# A nanobody meets a DUF3806 domain

Picture a glycine in a helix, with only a hydrogen where its neighbours carry side chains. It belongs to our target, a DUF3806 domain-containing protein from an Acidobacteriota bacterium, and our binder is a nanobody. Every structure here is modelled, so take each effect on binding as a prediction.

Here is the target: MNQLKAIEENAELVINGVGRMCGVQLDYDEKSVEWLDGYIKRNRKDFDEKTVEKMTNILGSFLGECIRRNFGGEWKISENGFGIIFDSKNAVYPFAKTEKHLRNGSEDSIVGLYKMIPVVFNK

And here is the starting nanobody: QVQLQESGGGLVQAGGSLRLSCAASGNTSNVEVMGWYRQAPGKEREFVAGIFLIVTNYADSVKGRFTISRDNAKNTVYLQMNSLKPEDTAVYYCAAYDTFSRKIYWGQGTQVTVSS

Predicted starting complex, target first:
Amino acid sequence: MNQLKAIEENAELVINGVGRMCGVQLDYDEKSVEWLDGYIKRNRKDFDEKTVEKMTNILGSFLGECIRRNFGGEWKISENGFGIIFDSKNAVYPFAKTEKHLRNGSEDSIVGLYKMIPVVFNK
Amino acid sequence: QVQLQESGGGLVQAGGSLRLSCAASGNTSNVEVMGWYRQAPGKEREFVAGIFLIVTNYADSVKGRFTISRDNAKNTVYLQMNSLKPEDTAVYYCAAYDTFSRKIYWGQGTQVTVSS
């Protein structure tokens, strides 16, 4: 229950905190996911383990809210983890994807996931 | 619910240095982003520098001269200002974003004056 409130707070932190302090106007849209992709690319190599954990939670919340608000689905716990569930066959895991991008780089791009959802899940 | 107090401003000759401090007090557990803005007479308040975790960002006009840092144990953010120019003359404001209230809190400001 409070996990959804934390997700909302973290997503708003990206928009109204990080964006504003960086002079960038962000919203729950693809353009802002692209900005976030670049933010990870520019900064990830300087992150220690503690920062990766915090960034995963904050940036993963924003990515997931962009997905939920634009393509639907619901935040749920499944056997594959906590993610956005569209139906019995179709789910995405924004926290896991964000962590992979932070750790591995552009081969696990968050914008890549975002752009594939309407194609793969017929959204 | 978050109070910010700036210090360290003053008068300095061009080419000199100053270090600004901003101590945060009150309910600071959800203050995730802090930064510095400035306002020169007759101008709008402008972004100077921001810090989020270990990530920093700077206005183009101050890159290479100013450094922002944060001491989380003291809930204090710093702005090290080197190679100061008369154009840096302004009131410098500390800002903090609180994720719980979704509000930006501002300090009272500290005057920085750079003479030729």

Our glycine is the target's Gly17. Numbering runs sequentially along each chain, without an antibody scheme. Every swap is in the binder, and each variant is compared with the reference, the best design so far. We begin with a nanobody that the modelling cannot place reliably on the target.

## L53A+I54L

Carrying L53A+I54L, the nanobody is probably a weaker binder than the reference. In the CDR2 loop, Leu53 shrinks to a methyl group and Ile54 becomes its differently branched isomer. Neither design docks convincingly, so we cannot blame a particular contact or either swap alone.

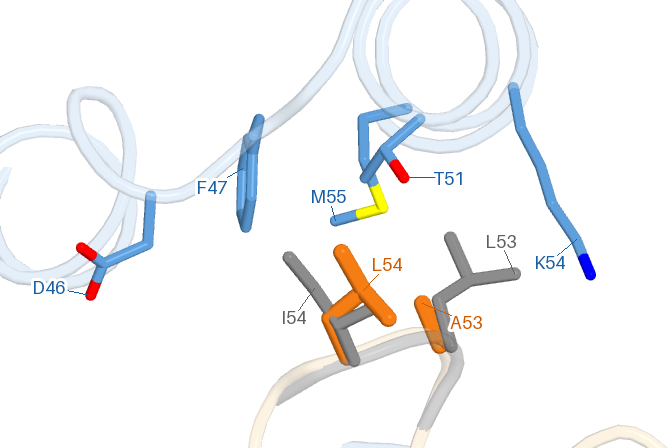
L53A+I54L with target Phe47, Thr51, Lys54 and Met55, showing old side chains in gray, new ones in orange and target residues in blue. Dashes in these pictures mark polar contacts in a single prediction; a bond that most other predictions lack is treated as absent in the text.

## Y97F

Set against the reference, Y97F is predicted to underperform. This CDR3 swap keeps the aromatic ring and removes the hydroxyl. With placement uncertain before and after, we cannot say whether that hydroxyl has a partner.

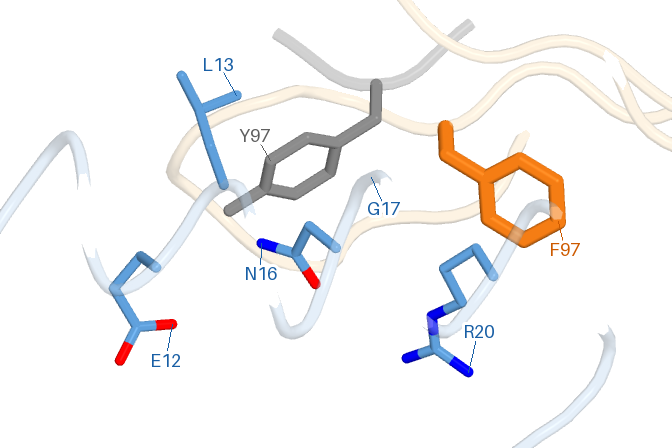
Y97F with target Leu13, Asn16 and Gly17.

## F52T

Against this target, F52T makes for a worse binder in the prediction. A large CDR2 ring gives way to a small, polar side chain. Lost hydrophobic surface may matter, but we have no dependable contacts to check.

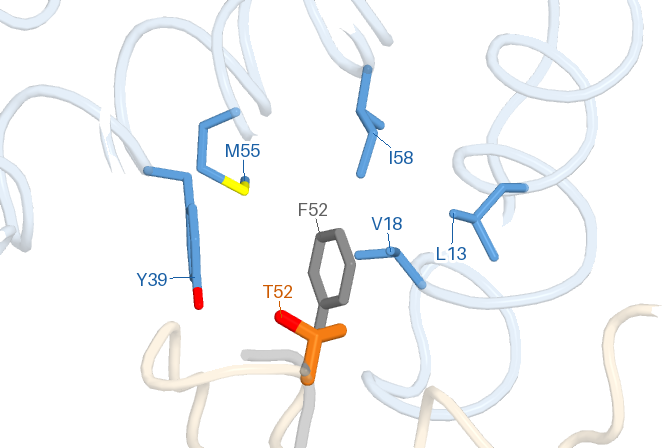
F52T with target Leu13, Val18, Tyr39, Met55 and Ile58.

## Y97F+T99A

With Y97F+T99A, binding is probably weaker than the reference's. CDR3 loses two hydroxyls, and the complex stays undefined. Since Y97F also falls short alone, we learn little about alanine at 99.

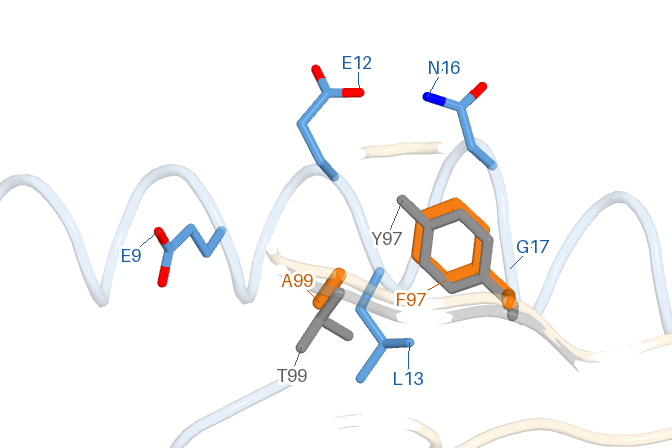
Y97F+T99A with target Glu9, Glu12, Leu13, Asn16 and Gly17.

## F52R

F52R is expected to trail the reference. It replaces the CDR2 ring with a flexible, positively charged chain. Charge is costly to bury, although without a trustworthy pose that explanation is a guess.

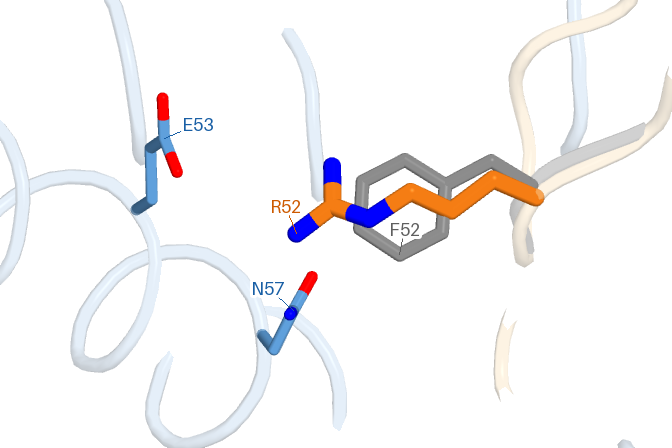
F52R with target Glu53 and Asn57, the old binder overlaid on the new pose.

## N57D

N57D gives us a poorer predicted binder. This CDR2 side chain keeps roughly its shape, but gains a negative charge and loses its hydrogen-bond donor. Neither model is firm enough to show which matters.

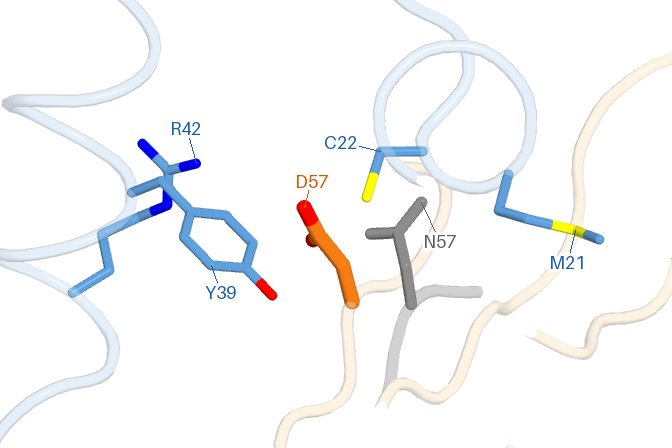
N57D with target Met21, Cys22, Tyr39 and Arg42.

## F52L

Carrying F52L, the nanobody probably binds less well than the reference. Leucine keeps this CDR2 position hydrophobic, yet the docking remains unsettled. Threonine, arginine and leucine all fall short, which tentatively suggests that the ring itself is useful.

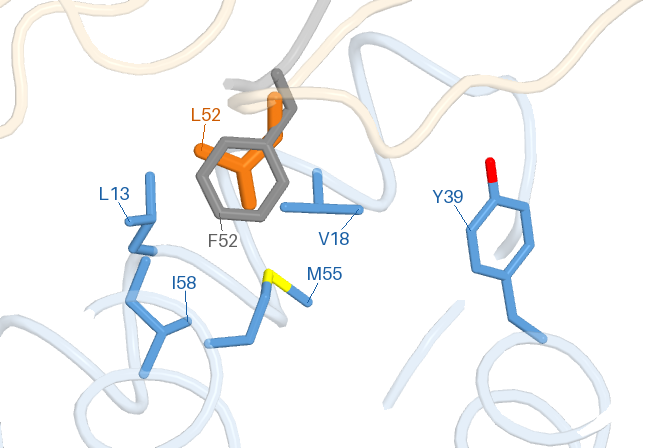
F52L with target Leu13, Val18, Tyr39, Met55 and Ile58.

## V33I

V33I falls behind the reference in predicted binding. It adds one carbon to a branched side chain in CDR1. Crowding is conceivable, but we cannot locate either version securely against the target.

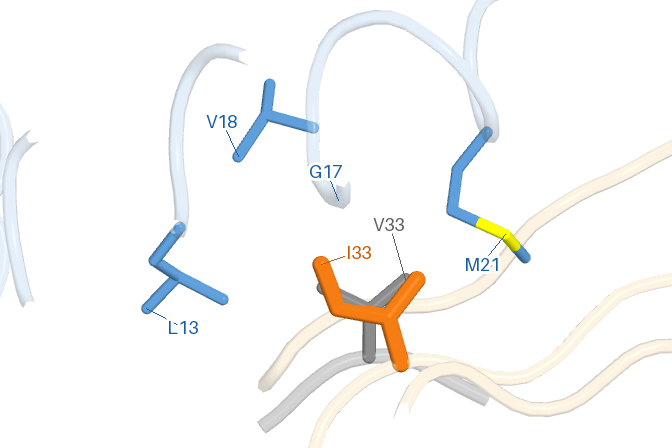
V33I with target Leu13, Gly17, Val18 and Met21.

## R102D

R102D makes for a worse modelled binder. A long, positive CDR3 side chain becomes short and negative. That could spoil an attraction to the target's acidic residues, though these uncertain structures establish no such pairing.

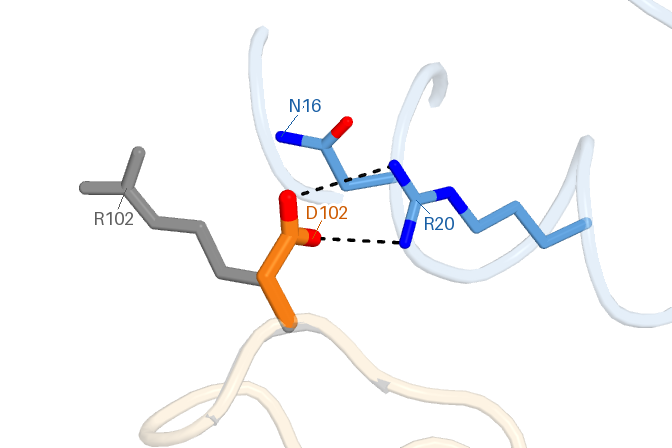
R102D with target Asn16 and Arg20, the old binder overlaid on the new pose.

## Y97N

With Y97N, the nanobody is likely a weaker binder than the reference. A small amide replaces the CDR3 tyrosine, keeping polarity while giving up the ring. Again, no reliable interface explains the result.

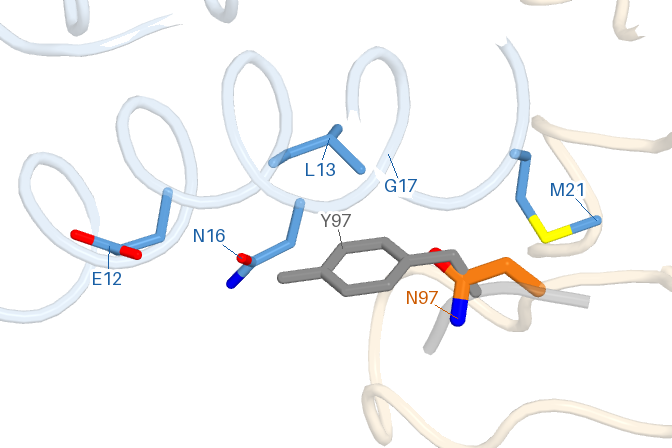
Y97N with target Glu12, Leu13, Asn16, Gly17 and Met21.

## E32Y+T99S

E32Y+T99S is predicted to outperform the reference by a wide margin. We now have a credible complex, in which both Tyr32 of CDR1 and Ser99 of CDR3 rest against the target's Leu13.

Why might this work? Tyrosine suits a leucine neighbour better than charged glutamate does, and losing that charge may ease the approach to a helix bearing Glu8, Glu9 and Glu12. Serine, a methyl smaller than threonine, may fit more easily. The swaps arrive together, so they share the credit, and both go into our new reference.

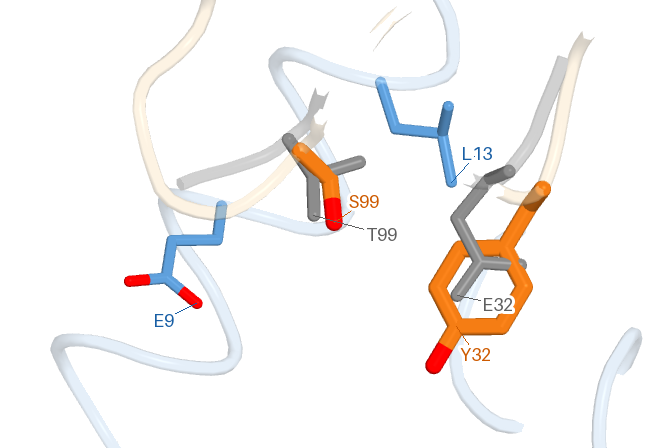
E32Y+T99S with target Glu9 and Leu13.

## V55Q+Y97F

Against the target, V55Q+Y97F makes for a far worse predicted binder. In the reference, CDR2's Val55 nestles against target Tyr39, Asn43 and Phe47, while CDR3's Tyr97 lies along Leu13, Asn16 and Gly17. The variant loses that well-defined pose. Polar glutamine may suit the aromatic patch poorly, or the tyrosine hydroxyl may be missed; we cannot separate the two.

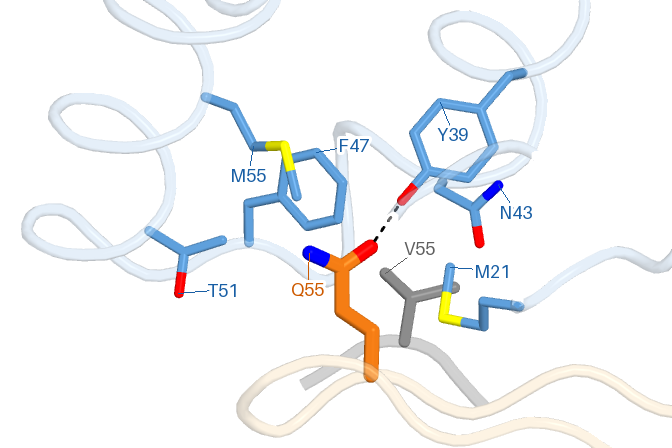
V55Q with target Tyr39, Asn43 and Phe47.

## V55I+Y97K

Carrying V55I+Y97K, the nanobody probably binds far more weakly than the reference. The same two sets of contacts are at stake, and the docking again becomes unreliable. Isoleucine adds bulk beside the target's Tyr39 and Phe47, while lysine puts a flexible, charged chain where a ring covers the helix. Either could be responsible.

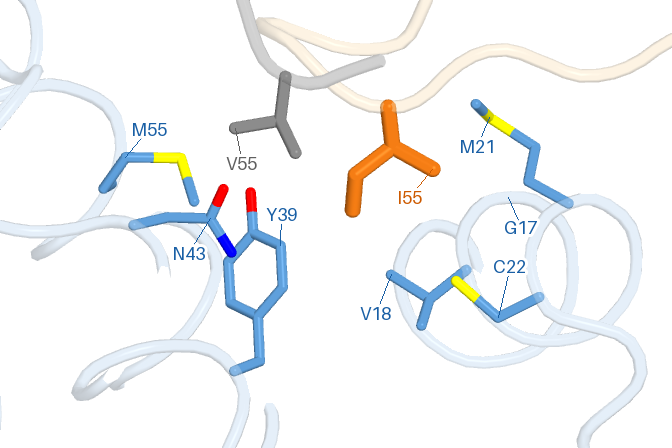
V55I with target Met21, Tyr39, Asn43 and Met55.

## I104L

I104L is expected to surpass the reference. This CDR3 residue touches the target's Arg20 both before and after, presumably along the arginine's hydrocarbon stem. What is new is a contact between the binder's framework Tyr37 and target Met21. Moving the branch point may let the surfaces settle together better. We carry Leu104 forward alongside Tyr32 and Ser99.

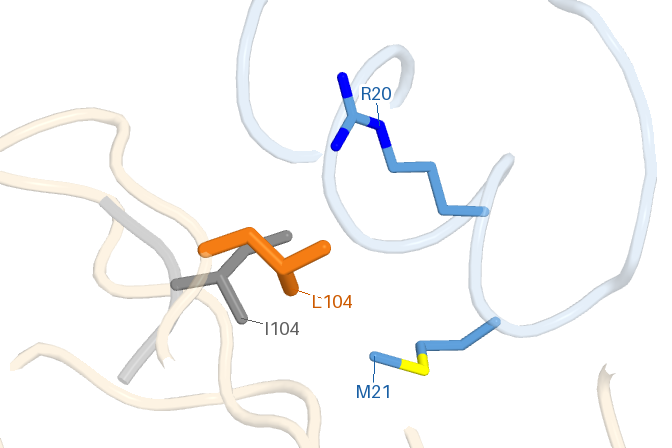
I104L with target Arg20 and Met21.

## V33F

V33F yields a much worse binder in the modelling. The reference's Val33, in CDR1, sits against target Gly17, Val18 and Met21; with phenylalanine, no convincing pose remains. A glycine lets a partner come very close to the helix backbone, and a bulky ring here plausibly holds the proteins apart.

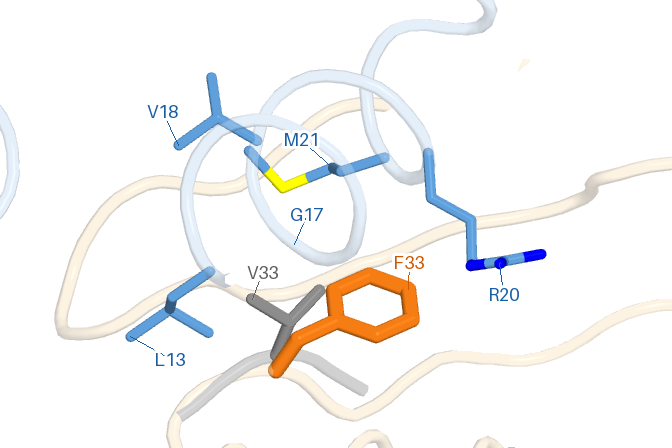
V33F with target Leu13, Gly17, Val18, Arg20 and Met21.

## Y97S

With Y97S, binding is probably far weaker than the reference's. Tyr97 spans the target's Leu13, Asn16 and Gly17, and serine leaves the complex undefined. This time the swap stands alone. A hydroxyl on a short side chain appears no substitute for tyrosine's reach and flat surface.

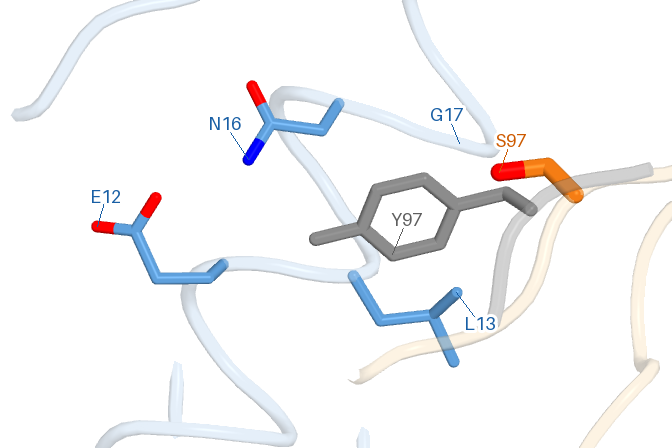
Y97S with target Glu12, Leu13, Asn16 and Gly17.

## V33A

V33A is predicted to beat the reference. Alanine keeps valine's contacts with target Gly17 and Met21 and gives up Val18. Elsewhere, the binder's Tyr37 shifts from Met21 to Arg20, and its Phe52 gains Leu13 while leaving Tyr39. A smaller side chain seems to allow closer seating, which also fits the setbacks with isoleucine and phenylalanine. We keep Ala33.

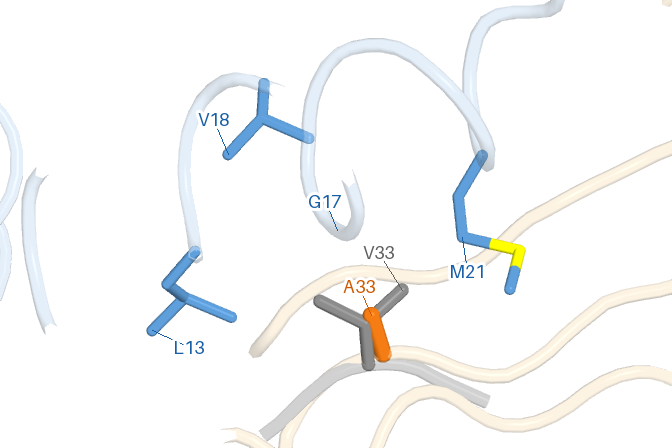
V33A with target Leu13, Gly17, Val18 and Met21.

## The resulting design

Our best design combines E32Y+V33A+T99S+I104L. It has a confidently modelled interface and is predicted to bind far better than the starting nanobody.

Here is its sequence: QVQLQESGGGLVQAGGSLRLSCAASGNTSNVYAMGWYRQAPGKEREFVAGIFLIVTNYADSVKGRFTISRDNAKNTVYLQMNSLKPEDTAVYYCAAYDSFSRKLYWGQGTQVTVSS

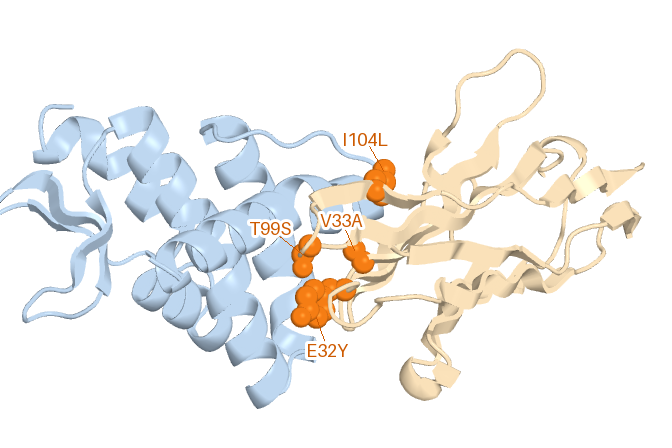
The final complex, with the target pale blue, the binder pale orange and the side chains that differ from the start as orange spheres.

## What this target wants

The predictions favor a close fit around the target's Gly17. Give the binder a small side chain at 33, facing Gly17 and Met21, and tyrosine at 97, covering Leu13, Asn16 and Gly17. Keep Tyr32 and Ser99 as a pair, although only Ser99 still contacts Leu13 in the final model.

They also favor a hydrophobic CDR2. Phe52 meets target Leu13, Val18, Met55 and Ile58. Leu53 touches Lys54 and Met55, Ile54 touches Phe47 and Thr51, and Val55 lies against Tyr39, Asn43 and Phe47. The last three binder positions are tested only in paired swaps, so their individual preferences are less certain.

Around this core, the binder's Leu104 and Tyr37 rest on target Arg20, with Tyr37 hydrogen-bonding to its backbone. The binder's framework Phe47 covers Met21, Cys22 and Gly23, and its Asn57 also touches Cys22. Its Arg102 lies against Glu12 and forms a salt bridge with Glu8, favoring a positive charge there.

What should we avoid? The clearest predicted penalties come from bulk at binder position 33 and from shrinking Tyr97. More tentatively, because the evidence comes from poorly placed designs, the predictions discourage replacing Phe52 or putting a negative charge at 57 or 102.